User: A tryptophan stands out in a mostly helical site on this DUF721 domain-containing protein from an Acidimicrobiia bacterium, and I have a minibinder for that site.

Target: MLRAMRGVDAAAMGGVFGTWDEAVGPAVAAHARPVRLDEGVLTVRVDDPSWATQMRLLEHDVRARVKAACGVDLVRVEVRVERADRRR

Starting binder: SKEDIEVLKKLRREMFEVLVEGMNPKKLLEVLKKYVAKIEDEEIKKKLEEQLEEFKKKIDKLTPKEFEKMFMKIYAVISELLKEAEEEAQ

Predicted starting complex, target first:
Amino acid sequence: MLRAMRGVDAAAMGGVFGTWDEAVGPAVAAHARPVRLDEGVLTVRVDDPSWATQMRLLEHDVRARVKAACGVDLVRVEVRVERADRRR
Amino acid sequence: SKEDIEVLKKLRREMFEVLVEGMNPKKLLEVLKKYVAKIEDEEIKKKLEEQLEEFKKKIDKLTPKEFEKMFMKIYAVISELLKEAEEEAQ
């Protein structure tokens, strides 16, 4: 199974989402989750506004680590803050 | 200086490796000691030494959440020092 090893385009979304915790570590993963990958732009949902600031500080290293973990070259990381869940 | 800029870049990158490897405080301490010793600019070195000394005092007392906050504070200080050093070098 080759989908996670070489950054094959069909596996890119699965590679990033499947290796996220390893790529960014449990501390980041507890507060930030990838929700979309579109043309190299990774959208990450964070659980509060302070983590949006943290993710922007970390972006350079997050992109490098994702490439190391699953071979995907991110163009950039976009951050969305998930307000307290208003849906049921 | 240009050498200090490269030291700060490496320091920040290795701090991120600590983050991904599980946020081990002892590994962060090793990384900080290694790179702070290599900084030549006295103002930069002093600021980083202040962060290192605060961390040393608290390393055995920090909960995981407190360590996370301190880690990110130090990361932000390094990022600001890097920005300032790059602006001075133009």
């Amino acid at each position: 199974m080759l989908r996670a090893m070489r950054g094959v385009d069909a596996a890119a979304m699965g590679g990033v989402f499947g290796t996220w915790d390893e790529a960014v570590g449990p501390a980041v993963a507890a507060h930030a989750r990838p929700v979309r990958l579109d043309e190299g732009v990774l959208t990450v949902r964070v659980d509060d506004p302070s983590w949006a600031t943290q993710m922007r500080l970390l972006e350079h290293d997050v992109r490098a680590r994702v490439k190391a973990a699953c071979g995907v070259d991110l163009v950039r990381v976009e951050v969305r803050v998930e307000r307290a869940d208003r849906r049921r | 200086s240009k050498e200090d800029i490269e030291v700060l870049k490496k320091l920040r990158r290795e701090m991120f490796e600590v983050l991904v490897e599980g946020m081990n405080p002892k590994k962060l301490l090793e990384v900080l000691k290694k790179y702070v010793a290599k900084i030549e600019d006295e103002e930069i070195k002093k600021k980083l030494e202040e962060q290192l000394e605060e961390f040393k005092k608290k390393i055995d007392k920090l909960t995981p959440k407190e360590f996370e906050k301190m880690f990110m504070k130090i990361y932000a200080v390094i990022s600001e020092l890097l920005k300032e050093a790059e602006e001075e070098a133009q």

How do they fit together?

Reply: The tryptophan is the target's W51. From the binder's first helix, F16 lies against the target's L58, D61, V62 and R65, L19 against V28, and V20 against V24 and R65. From its fourth helix, E68 meets the target's A27, M72 meets Q54 and L58, and Y75 covers L57 and L58 while hydrogen bonding to D61. All structures and outcomes here are predictions, with no binding measurements behind them.

User: The first trial makes E6R/M72F in the binder. What happens?

Reply: E6 has no stable contact, while M72 rests on the target's Q54 and L58. Predicted affinity increases greatly, making this the best design so far. F72 keeps those partners and reaches W51, and the binder's L19 and A76 now meet L58 and L57, respectively. R6 stays off the target, so an aromatic ring filling space beside the tryptophan is the likelier cause, though neither substitution is isolated.

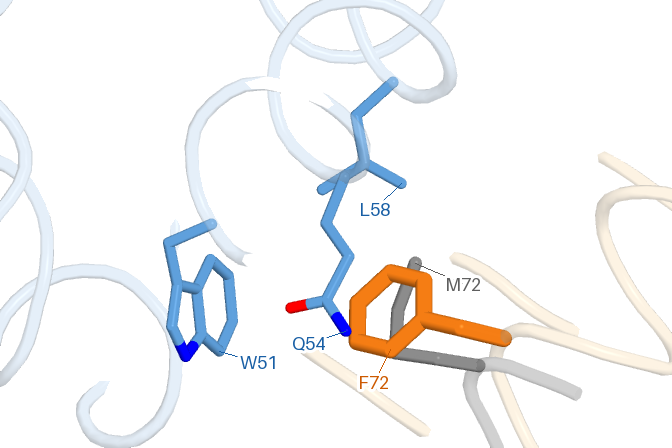
M72F beside the target's W51, Q54 and L58, with the old side chain gray, the new one orange and target residues blue. These views use one predicted model apiece and draw its polar contacts as dashes; the text goes by what most predictions agree on, which may be fewer bonds.

User: Building on that, what about E17D/E68V?

Reply: E17 has no lasting partner, and E68 now leans on the target's W51. Predicted affinity decreases, so the pair is dropped. D17 forms a salt bridge with the target's R65 and V68 still meets W51, which leaves the decline unexplained.

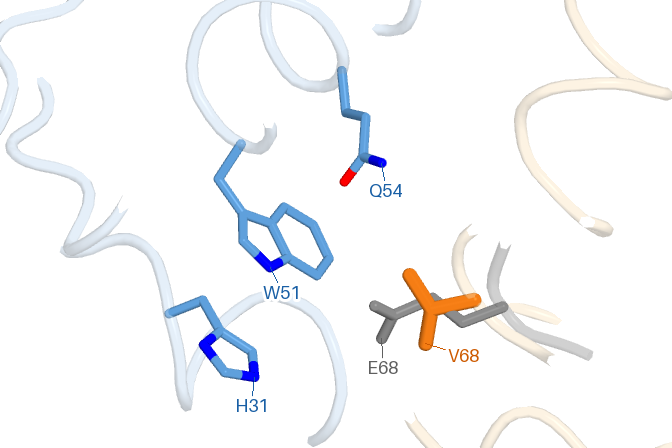
E68V with the target's H31, W51 and Q54.

User: And L19V/A76M?

Reply: L19 sits against the target's V28 and L58, and A76 against L57. There is a large decrease in predicted affinity, and neither is kept. M76 still meets L57, but V19 only grazes V24, G25 and V28. Valine may be too short to reach L58, although the bulkier methionine could also contribute.

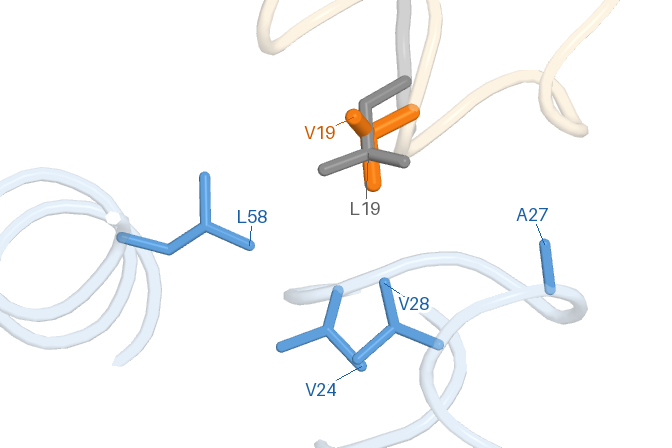
L19V among the target's V24, A27, V28 and L58.

User: What does K46R/F71W do?

Reply: Neither K46, in the third helix, nor F71 holds a contact with the target. Predicted affinity is essentially unchanged, and the best design so far stands. R46 stays clear, and W71 reaches the target's L58 while the binder's E68 loses W51, perhaps an even trade.

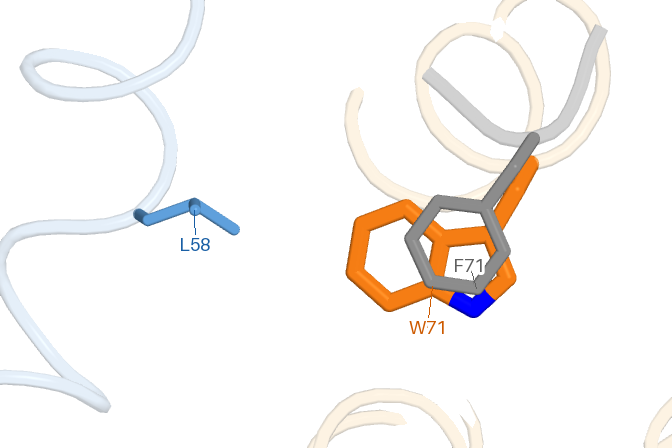
F71W near the target's L58.

User: Suppose the trial is E17D/S79V.

Reply: Both E17 and S79 lack a regular partner. Predicted affinity increases, and both substitutions carry forward. D17 pairs with the target's R65, V79 brushes L57, and the binder's R12 now lies against H60 and hydrogen bonds to it. The charge pairing plausibly helps, but it also appeared when E17D/E68V lost ground, so it guarantees nothing.

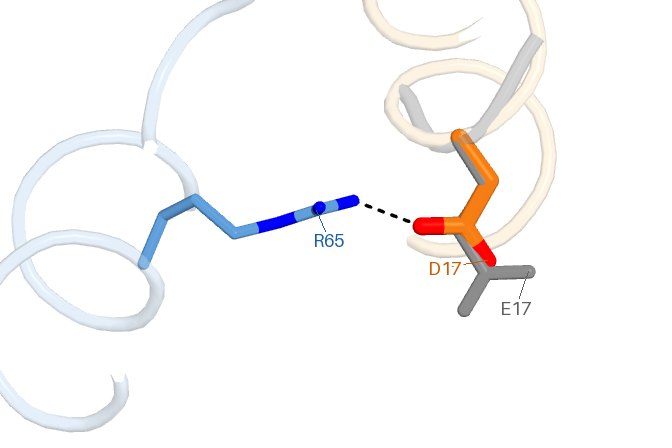
E17D next to the target's R65.

User: How about E68V/M70E/Y75F/V79L?

Reply: E68 skims the target's W51, M70 has no partner, Y75 covers L57 and L58 and bonds to D61, and V79 brushes L57. Predicted affinity holds about level, so the set is not adopted. V68 settles on W51, L79 on L57 and the binder's M23 on A27, while E70 stays clear. F75 keeps both leucines without the hydrogen bond. The binder also loses R12's bond to H60, F16's contact with V62 and A76's with L57, so gains and losses may cancel.

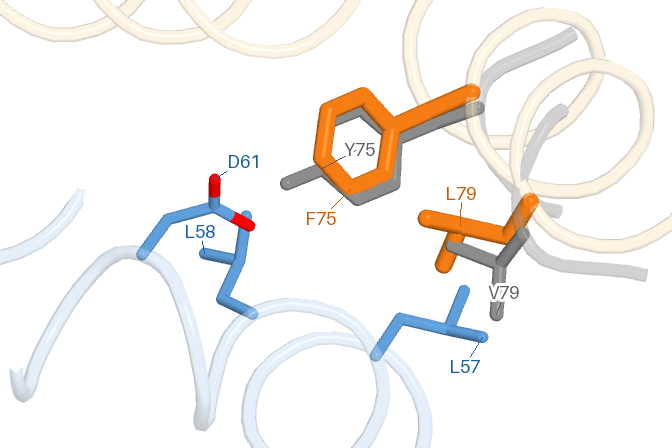
Y75F and V79L with the target's L57, L58 and D61.

User: What follows from L19I/F72N?

Reply: L19 touches the target's V28 and L58, and F72 touches W51, Q54 and L58. Predicted affinity decreases sharply, and the pair is discarded. No reliable binding arrangement emerges, so new contacts cannot be read. Small, polar asparagine probably replaces the ring poorly, and isoleucine's different branching may add to the cost.

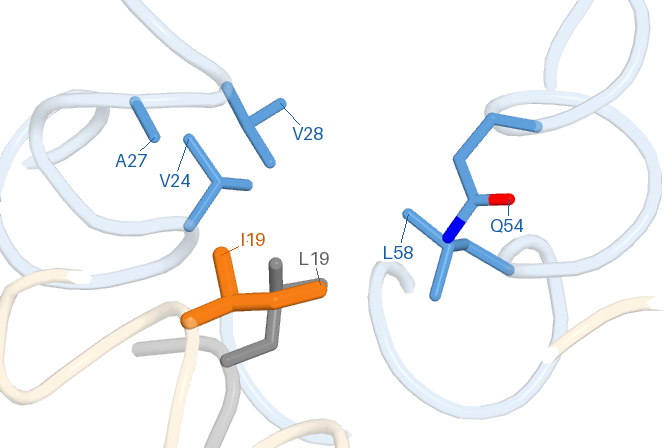
L19I with the target's V24, A27, V28, Q54 and L58.

User: And V20E/Y75W?

Reply: V20 rests on the target's V24, G25 and R65, and Y75 on L57 and L58, with its bond to D61. This brings a steep decrease in predicted affinity, and both are left behind. E20 keeps G25 and forms a salt bridge with R65 but leaves V24. W75 contacts both leucines and D61 and bonds to L57's backbone. Despite these new polar links, a charge beside V24 or the larger ring may fit badly.

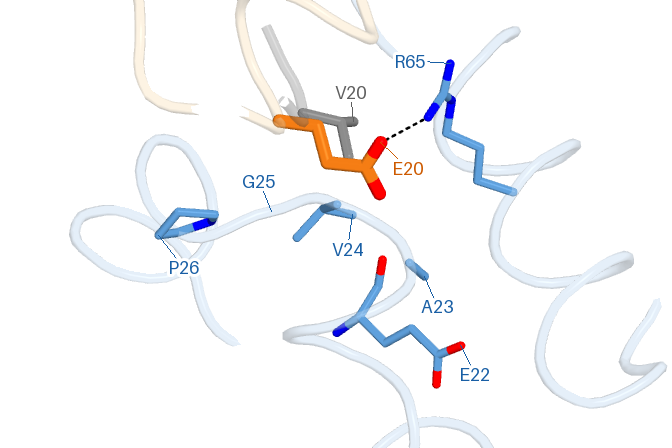
V20E near the target's E22, A23, V24, G25, P26 and R65.

User: Where does R12E/F16M/M23D/E68R lead?

Reply: R12 engages the target's H60 and forms a salt bridge with D61. F16 spans L58, D61, V62 and R65, while the binder's M23 and E68 graze A27 and W51, respectively. Predicted affinity decreases heavily, so none is retained. The complex is too uncertain to interpret. Glutamate at 12 could repel D61, and methionine lacks a broad ring, but the blame cannot be divided.

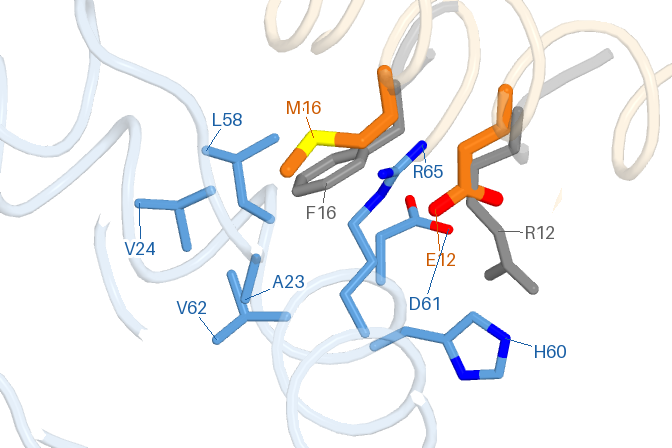
F16M and R12E with the target's A23, V24, L58, H60, D61, V62 and R65.

User: What about R13H/F16R?

Reply: R13 only brushes the target's D61, whereas F16 lies across L58, D61, V62 and R65. The decrease in predicted affinity is large, and the pair is set aside. No dependable placement is found. Arginine at 16 would put a charge against the nonpolar L58 and V62 and near R65, making it the stronger suspect.

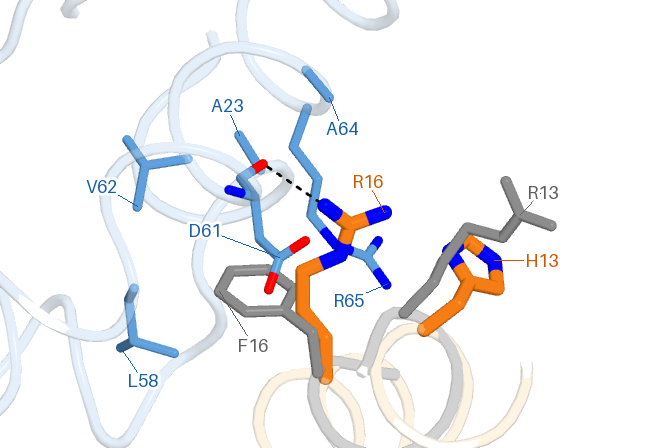
F16R and R13H with the target's A23, L58, D61, V62, A64 and R65.

User: Next is R12H/F72L.

Reply: R12 works with the target's H60 and D61, and F72 with W51, Q54 and L58. Predicted affinity decreases markedly, leaving the best design so far in place. The model cannot seat this variant with confidence. Histidine lacks arginine's reach and steady charge, and leucine offers less surface than phenylalanine, so either could be responsible.

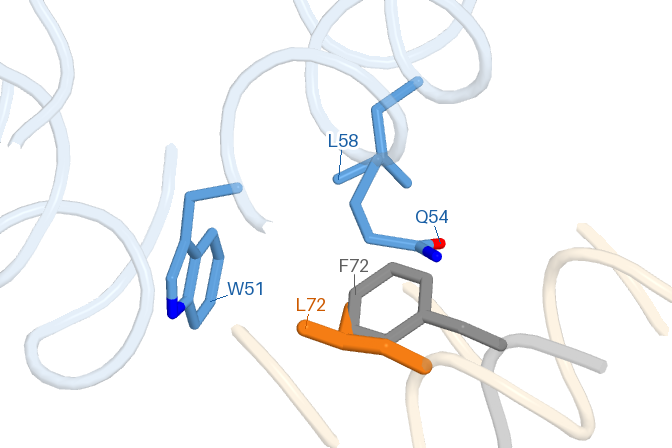
F72L beside the target's W51, Q54 and L58.

User: What if D17E/F72M restores two starting residues?

Reply: D17 pairs with the target's R65, and F72 contacts W51, Q54 and L58. Predicted affinity decreases by a wide margin, so D17 and F72 stay. E17 hardly reaches R65, and M72 keeps Q54 and L58 but loses W51. This mirrors the first trial and supports a role for the ring, although the salt bridge disappears too.

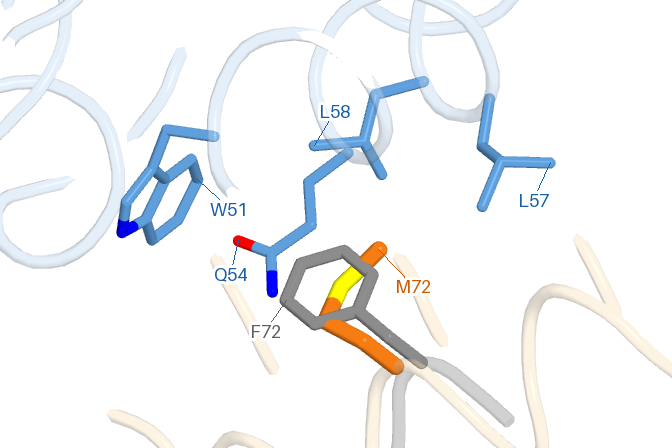
F72M with the target's W51, Q54, L57 and L58.

User: How does F16Y/E21G/Y75F/K83E fare?

Reply: F16 covers the target's L58, D61, V62 and R65, and Y75 covers L57 and L58 and bonds to D61. E21 and K83 have no stable contacts. Predicted affinity increases, and this becomes the best design so far. Y16 keeps the old contacts and adds a hydrogen bond to the backbone of the target's A23. F75 holds both leucines without bonding to D61, G21 and E83 remain clear, and the binder's V20 lets go of R65. The new backbone bond is a plausible source of the gain, but it is not tested alone.

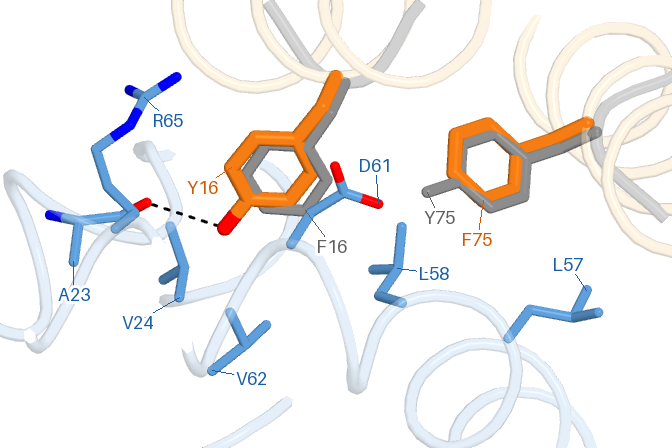
F16Y and Y75F with the target's A23, V24, L57, L58, D61, V62 and R65.

User: From there, what does Y16R/D17E/F72S/F75K do?

Reply: Y16, F72 and F75 all touch the target's L58 and residues around it, while D17 pairs with R65. Predicted affinity decreases drastically, and the set is rejected. No trustworthy complex results, probably because charged and polar side chains replace the rings covering the target's nonpolar patch.

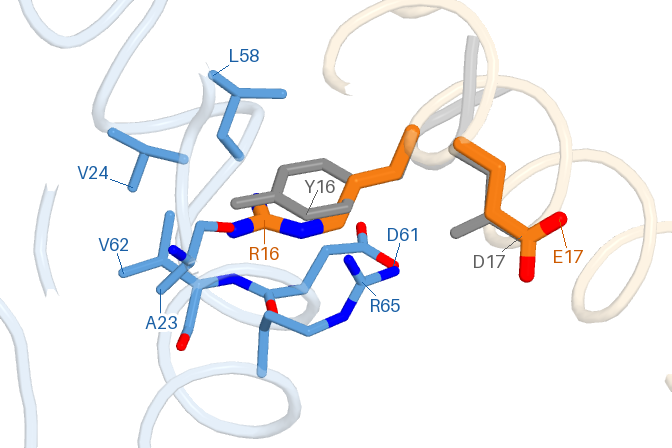
Y16R and D17E, overlaid on the earlier design's pose, with the target's A23, V24, L58, D61, V62 and R65.

User: And D17Y/L19F?

Reply: D17 has its salt bridge to the target's R65, and L19 fits against V28 and L58. A large decrease in predicted affinity rules the pair out. The binder's position is unresolved, but tyrosine cannot supply the negative charge, and phenylalanine may crowd the space leucine fills.

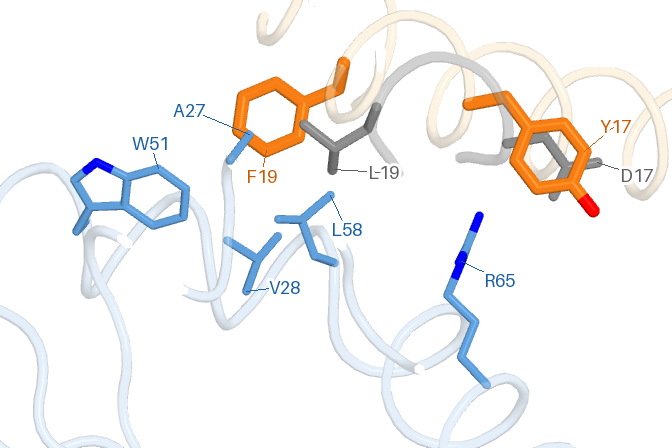
L19F and D17Y with the target's A27, V28, W51, L58 and R65.

User: What comes of R13K/L19I?

Reply: R13 skims the target's D61, and L19 contacts V28 and L58. Predicted affinity decreases, and neither carries forward. K13 lightly touches D61 and R65, I19 keeps L58 but loses V28, and the binder's V20 loses G25. Since isoleucine and leucine are the same size, this suggests that shape matters at 19, though lysine may contribute.

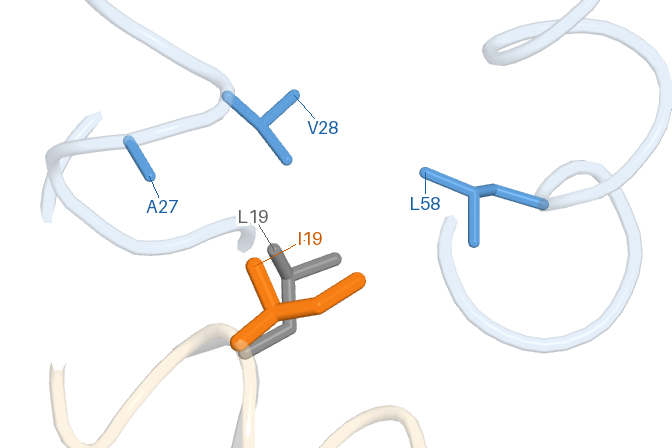
L19I near the target's A27, V28 and L58.

User: Consider Y16N/F72K/F75V/V79S.

Reply: Y16, F72 and F75 surround the target's L58, with Y16 also bonded to A23, and V79 brushes L57. Predicted affinity decreases severely, so nothing is kept. There is no credible arrangement to inspect, but removing these rings together presumably strips away much of the complementary surface.

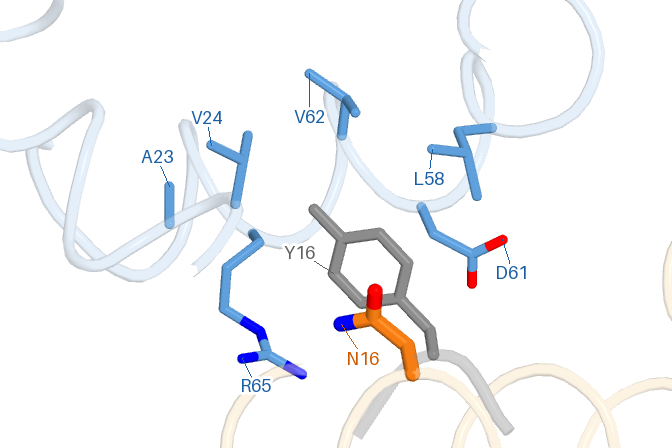
Y16N, overlaid on the earlier design's pose, with the target's A23, V24, L58, D61, V62 and R65.

User: What about R12D/V79S?

Reply: R12 bonds to the target's H60 and lies against both H60 and D61, while V79 grazes L57. Again predicted affinity decreases greatly, and the best design so far is unaltered. The docking is uncertain. A short, acidic side chain facing D61 seems the likelier problem, although serine also gives up a little nonpolar surface.

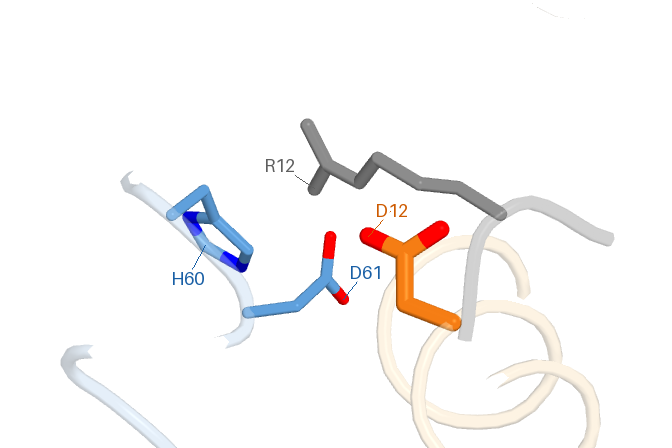
R12D, overlaid on the earlier design's pose, with the target's H60 and D61.

User: And R12K/Y16F/L19Q/F72L?

Reply: R12 engages the target's H60 and D61, Y16 bonds to A23 and spans L58, D61, V62 and R65, L19 meets V28 and L58, and F72 meets W51, Q54 and L58. Predicted affinity decreases steeply, and the set is dropped. K12 only skims L57 and D61, and F16 loses A23 and V62. Q19 keeps V28 and bonds to Q54, L72 sits on S50, W51 and Q54, and both leave L58. The binder's D17 loses its salt bridge and A76 its contact. New contacts elsewhere, including the binder's E68 bonding to H31, apparently cannot compensate.

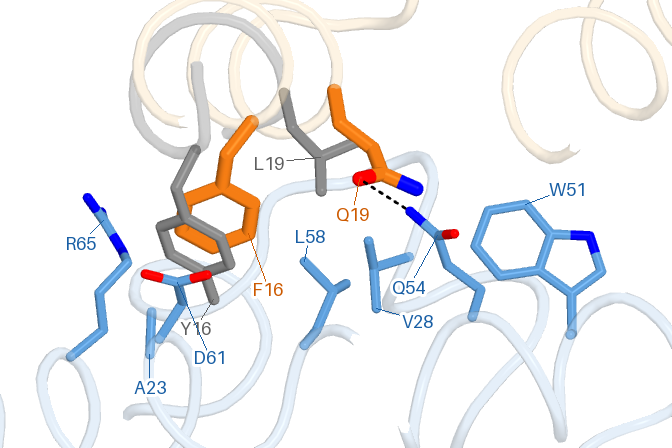
Y16F and L19Q with the target's A23, V28, W51, Q54, L58, D61 and R65.

User: Which design is best overall, and what does this target want?

Reply: The best comes from trial 13 and carries E6R/F16Y/D17's introduction by E17D/E21G/M72F/Y75F/S79V/K83E. Its predicted affinity increases greatly over the start, and its interface is modelled with confidence.

Final binder: SKEDIRVLKKLRREMYDVLVGGMNPKKLLEVLKKYVAKIEDEEIKKKLEEQLEEFKKKIDKLTPKEFEKMFFKIFAVIVELLEEAEEEAQ

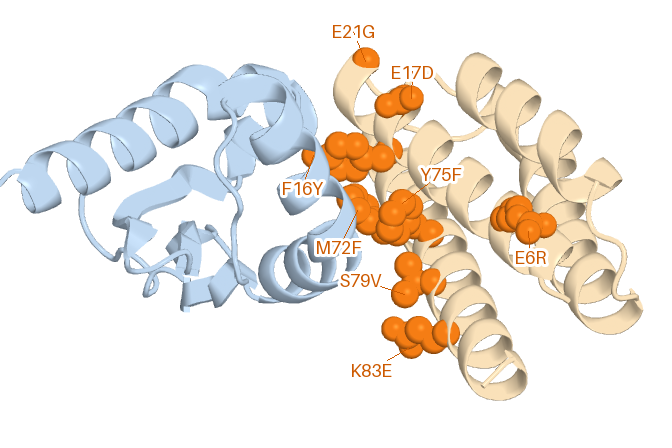
The final complex, with the target pale blue, the binder pale orange and side chains that differ from the start as orange spheres.

The predictions favor a close nonpolar fit around the target's L58. On the binder, that means phenylalanine at 72 reaching W51, phenylalanine or tyrosine at 75 over L57 and L58, and an aromatic ring at 16, where tyrosine can also bond to A23's backbone. Leucine at 19 bridges V28 and L58, supported by valine at 20 against V24 and G25 and alanine at 76 against L57. At the edge, they favor arginine at 12 for the target's H60 and D61, and aspartate at 17 for R65.

Because the substitutions come in groups, these preferences are inferences. The predictions argue against replacing the central rings with small or charged side chains, reshaping L19, putting an acid at 12, or adding polar contacts at the expense of the nonpolar fit.